Replacements in a minibinder against a DUF3293 protein

The target is a DUF3293 domain-containing protein from Roseobacteraceae.

Target sequence: MDPSDVSSEKVAAYEATHYQVGSGTDAFVMRVGKFSANLNALFERNEKDCAIFITAFNPLGETQGIEANEEAQSRLYEQLCAITEVVIEGVGADPTGAWPPEASYLALGVDQKMAEHLGRSFRQDVVLWAGADAVPRLLFLR

Starting binder sequence: MREQTEEDKRKELRRIIQLQATFYETGNVEKVKEALARYRREDPEVMAHLNEELMREYLEDMAEAEEERKRQ

All structures and binding effects described here are computed predictions, not measurements.

1. Q: Is the Y24G mutant predicted to bind better or worse than its parent, the starting binder? A: Far worse, so the parent stays. Binder Y24, in helix 1, rests against target loop residues A98, W99 and P100. Glycine has no side chain to cover this largely nonpolar patch, which probably explains why the mutant cannot be placed reliably on the target.

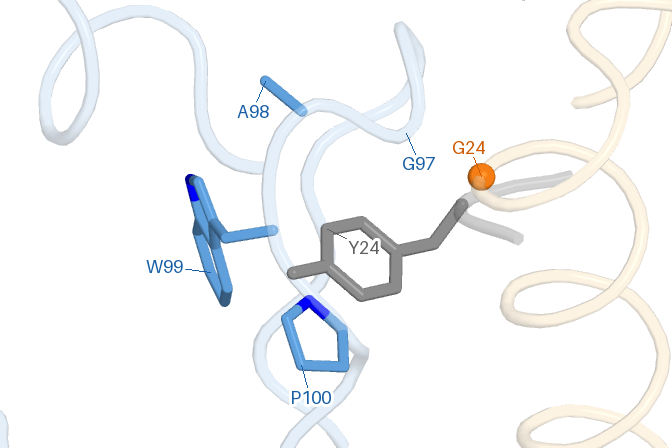
Binder Y24G beside target G97, A98, W99 and P100, with the old side chain in gray, the new residue in orange and the target in blue. In every panel, a dashed line is a polar contact in that particular model; the text goes by what most predictions agree on, which may be fewer bonds.

2. Q: Does combining R10I, Y24T, L54R and Y58L worsen predicted binding? A: Yes, greatly, and the set is dropped. In the parent, binder R10 meets target E89, Y24 covers target A98 to P100, L54 touches target A27 and V29, and Y58 engages target H18 and Q20. No dependable complex emerges for the mutant, and the loss cannot be assigned to one replacement.

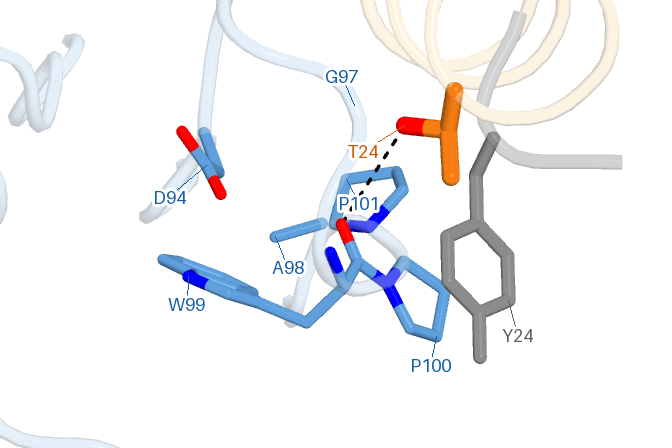
Binder Y24T with target D94 and G97 through P101.

3. Q: Does Q20H push the binder's predicted affinity up or down? A: Up, and this mutant becomes the parent. At this helix 1 position, both glutamine and histidine lie against target A93 and P101. The flat ring may fit these nonpolar side chains more snugly, though the unchanged partners leave the gain unexplained.

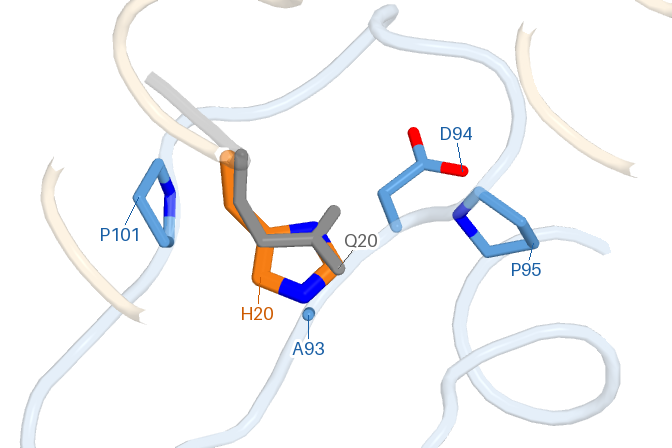
Binder Q20H with target A93, D94, P95 and P101.

4. Q: What binding outcome is expected of F23M? A: Likely severe impairment, so phenylalanine stays. Binder F23, in helix 1, lies over target T96 and G97, whereas the mutant has no convincing bound arrangement. Glycine leaves the target backbone accessible, and a rigid ring plausibly covers it better than flexible methionine.

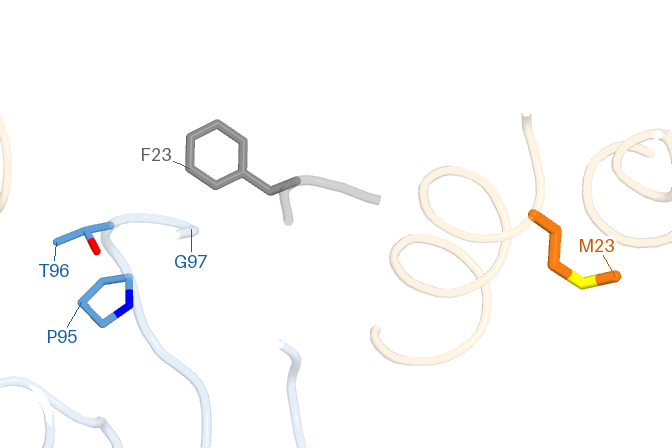
Binder F23M, overlaid on the parent's pose, with target P95, T96 and G97.

5. Q: Is Y24I modelled as a stronger or weaker binder than the parent? A: Much weaker, and it is discarded. Isoleucine reaches target G97 and P100 but gives up tyrosine's contacts with A98 and W99. Binder A21 also loses target P101, and binder F23 and R69 lose target G97. A shorter, branched side chain seems unable to support this loop as a ring does, despite being hydrophobic.

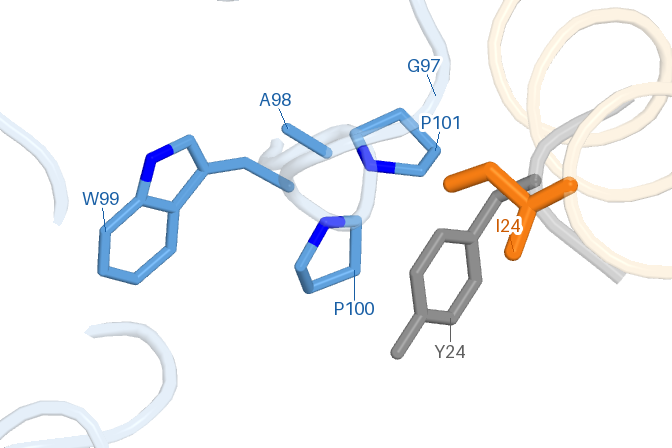
Binder Y24I with target G97 through P101.

6. Q: Should Y58M be expected to bind better or worse? A: Neither; it is about the same, and the parent stays. Binder Y58, in helix 4, leans on target H18 and hydrogen-bonds to target Q20. Methionine makes no lasting contact, while binder L54 shifts from target Q20 to A27. Either the tyrosine contributes little or that shift compensates.

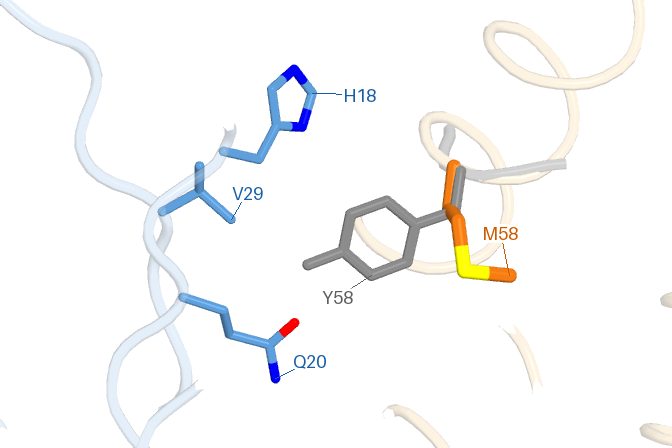
Binder Y58M with target H18, Q20 and V29.

7. Q: Is the binder predicted to be worse after L54I? A: No, it is predicted to bind better, and it becomes the parent. Binder L54, in helix 4, touches target Q20 and V29, whereas I54 lies along target A27, F28 and V29. The two side chains are equal in size, so isoleucine's branch nearer the backbone probably suits the shape of this hydrophobic stretch. The gain comes despite a lost hydrogen bond from binder R69 to the target's G97 backbone.

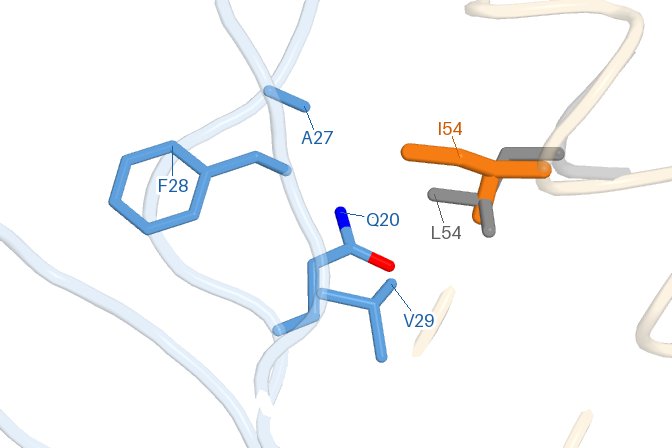
Binder L54I with target Q20, A27, F28 and V29.

8. Q: Does Y24H move computed affinity up or down? A: Neither direction, it seems, so the parent keeps tyrosine. Histidine retains target W99 and P100, and trades the A98 contact for a hydrogen bond to the target's G97 backbone. Set beside glycine and isoleucine, this suggests that a flat aromatic ring is what matters here.

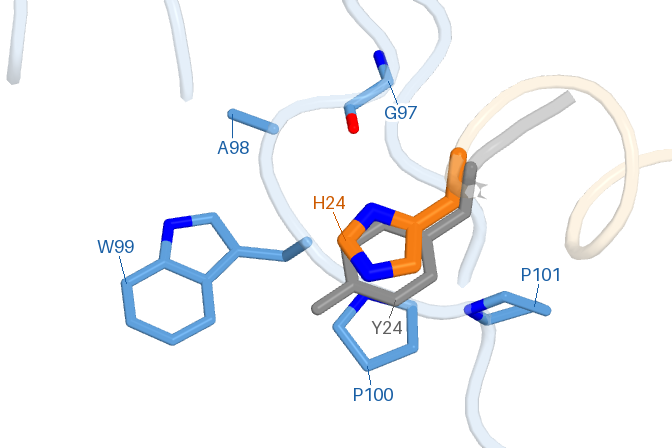
Binder Y24H with target G97 through P101.

9. Q: What is the expected effect of H49L on binding? A: Likely a large loss, so histidine stays. Binder H49, in helix 3, forms a backbone-to-backbone hydrogen bond with target T25, and the mutant's position on the target is uncertain. Leucine has the same backbone groups, so this contact does not explain the result.

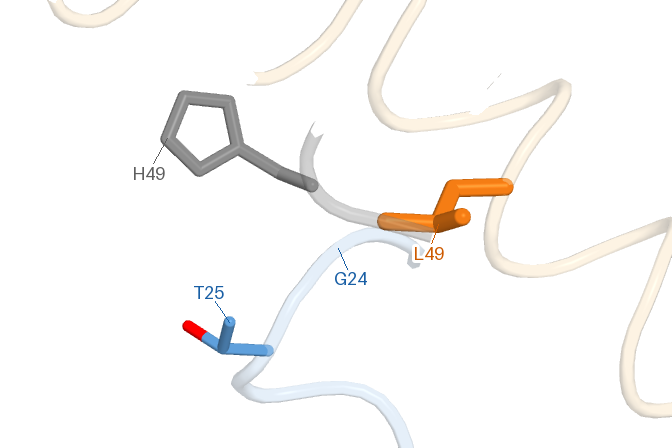
Binder H49L, overlaid on the parent's pose, with target G24 and T25.

10. Q: Is a mutant with L13A, F23L, I54V and D61K a stronger or weaker predicted binder? A: Far weaker, and none is kept. In the parent, binder L13 meets target E89 and G90, F23 covers target T96 and G97, and I54 lines target A27 to V29. Binder D61 hydrogen-bonds to target H18 and touches P95. The mutant yields no trustworthy complex. Smaller hydrophobic side chains or the reversed charge could be responsible, but their effects cannot be separated.

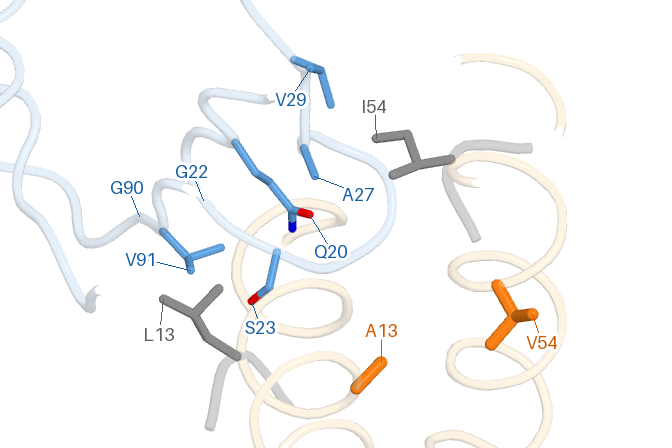
Binder I54V and L13A, overlaid on the parent's pose, with target residues including A27, V29, G90 and V91.

11. Q: Is R69K predicted to bind better or worse than the parent? A: About the same, and arginine stays. Binder R69, in helix 4, hydrogen-bonds to the backbone of target T96 in this parent, while lysine finds no regular partner. The bond appears dispensable, perhaps because water competes for it.

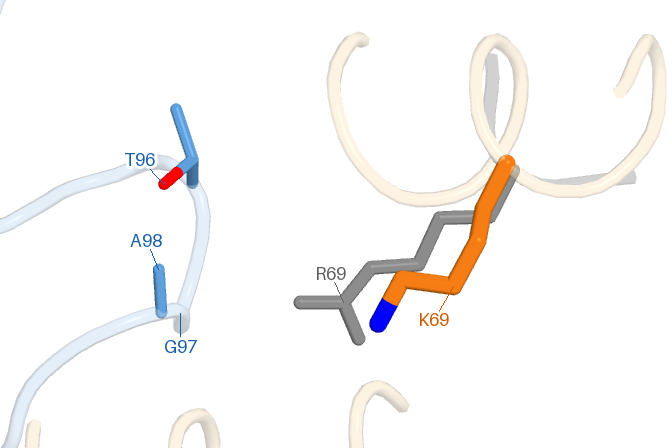
Binder R69K with target T96, G97 and A98.

12. Q: Does L13V worsen modelled binding? A: Yes, by a wide margin, so leucine stays. Binder L13, in helix 1, sits against target strand residues E89 and G90, and the mutant settles into no clear binding mode. Valine may be too short to reach the strand, and it is also less favorable in a helix.

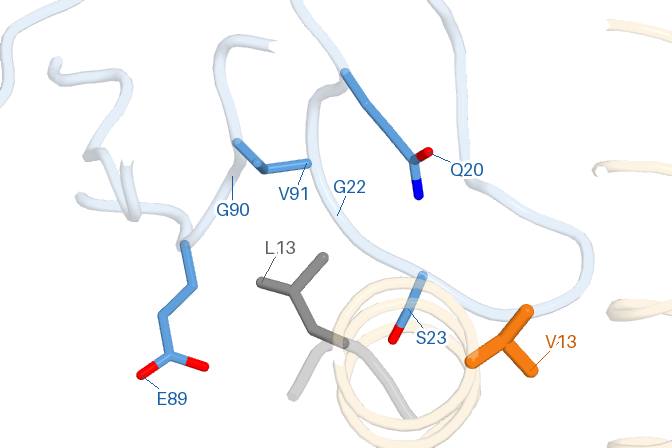
Binder L13V, overlaid on the parent's pose, with target residues including S23, E89, G90 and V91.

13. Q: Does Q4N raise or lower predicted affinity? A: Neither, it seems, and the parent is unchanged. Binder Q4, in a loop, only grazes target S23 and G24, and the shorter asparagine just brushes G24. A conservative replacement at the fringe probably has little to disturb.

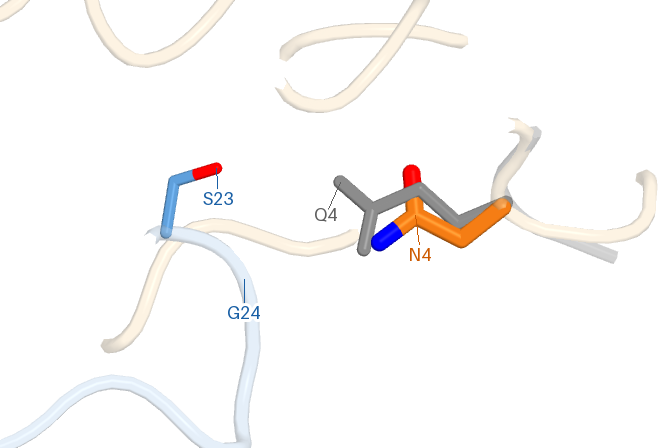
Binder Q4N with target S23 and G24.

14. Q: How is A21L expected to bind relative to the parent? A: Likely comparably, so alanine stays. Either side chain at this helix 1 position touches target P101. There appears to be room for leucine, but its extra bulk finds no new partner.

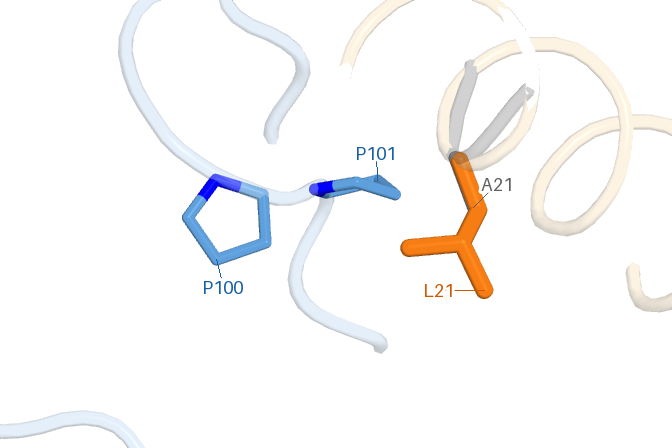
Binder A21L with target P100 and P101.

15. Q: Do R15F, I16T, Y24H and D61E together give stronger or weaker predicted binding? A: Stronger, and all four enter the parent. Binder position 15 has no consistent target contact before or after, and T16 skims target Q20 and V91 where I16 skims only Q20. Binder H24 again exchanges target A98 for a bond to the G97 backbone, keeping W99 and P100. In helix 4, the longer E61 preserves aspartate's hydrogen bond to target H18 and its contact with P95. Binder H20, F23 and Y58 now also close around target P95, which may account for the gain. Y24H alone is neutral, so the benefit presumably needs another of these replacements or their combination.

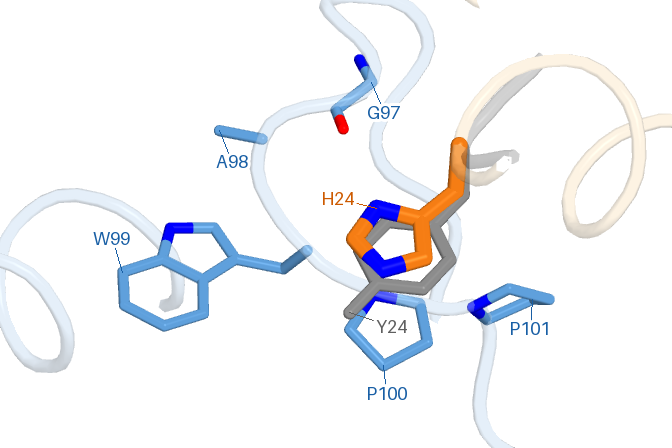
Binder Y24H with the target loop from G97 to P101.

16. Q: Is a mutant carrying H20Y, H49E, N51Y and E61I expected to bind better or worse? A: Much worse, and the parent stands. In the parent, binder H20 nestles against target A93, P95 and P101, H49 bonds to the target's T25 backbone, and E61 bonds to target H18. Binder loop residue N51 lightly touches target G24, T25 and A27. The mutant's complex is too uncertain to show which replacement does the damage.

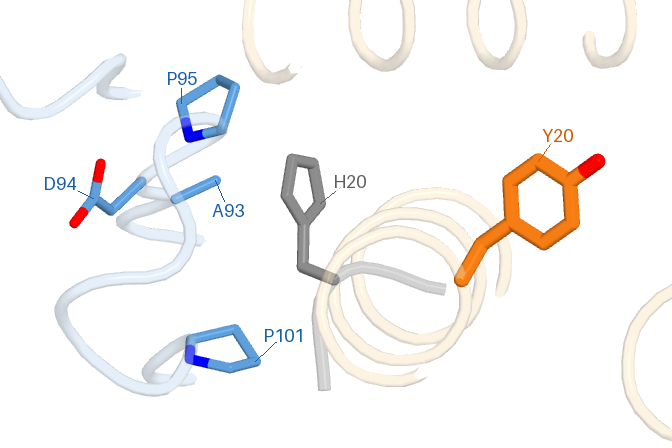
Binder H20Y, overlaid on the parent's pose, with target A93, D94, P95 and P101.

17. Q: Do E12S, H20Y, H24Y and E61T together push computed affinity up or down? A: Sharply down, and the set is dropped. Binder S12 hydrogen-bonds to target S23 but lacks E12's bond to the target's G24 backbone. Binder Y20 gains target Q20 and V91 but leaves P95, Y24 returns to target A98 without the G97 bond, and T61 keeps target P95 but loses H18. Elsewhere, binder L13 and N51 gain backbone bonds to target S23 as K9 loses its own, L13 leaves target V91, and Y58 loses its bond to target Q20. The new contacts apparently fail to repay those lost, though no single cause is isolated.

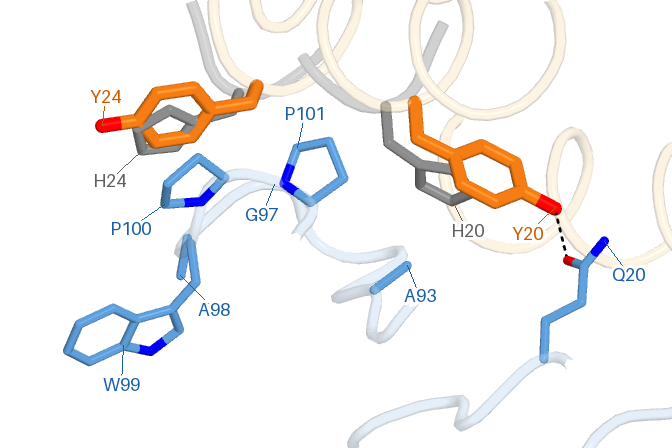
Binder H20Y and H24Y with target Q20, A93 and G97 through P101.

The best design overall is mutant 15, which carries R15F, I16T, Q20H, Y24H, L54I and D61E. It is predicted to bind far better than the starting binder, with a confidently modelled interface.

Final binder sequence: MREQTEEDKRKELRFTIQLHATFHETGNVEKVKEALARYRREDPEVMAHLNEEIMREYLEEMAEAEEERKRQ

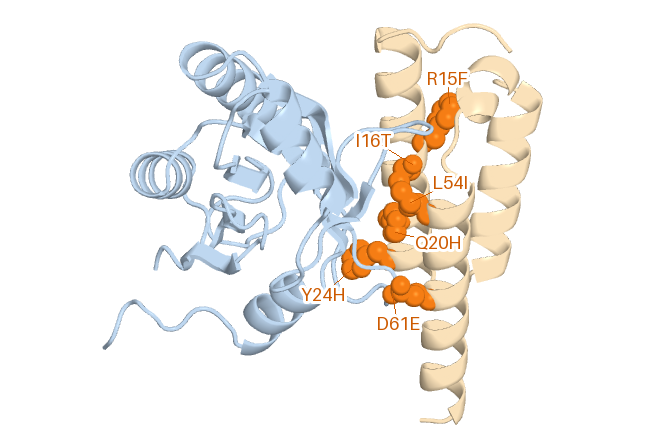
The whole final complex, with the target in pale blue, the binder in pale orange and side chains that differ from the start as orange spheres.

The predictions favor a binder that sets rings against the target stretch from A93 to P101. Histidine outperforms glutamine at binder position 20, phenylalanine outperforms methionine at 23, and either histidine or tyrosine serves at 24. Against the target's strands, they favor hydrophobic side chains of a particular shape: leucine at binder position 13 for target E89 to V91, and isoleucine at 54 for target A27 to V29. They also favor keeping binder H49, for unclear reasons. An acidic residue at binder position 61, facing target H18, looks useful, although it is only ever replaced alongside other residues.

Modelled binding changes little with the binder replacements Q4N, A21L, Y58M and R69K, so not every contact or hydrogen bond is essential. The predictions argue against removing the ring at binder position 23 or 24, shortening L13, or putting leucine at 49. Tyrosine at 20 also deserves caution, though that evidence comes only from combined replacements.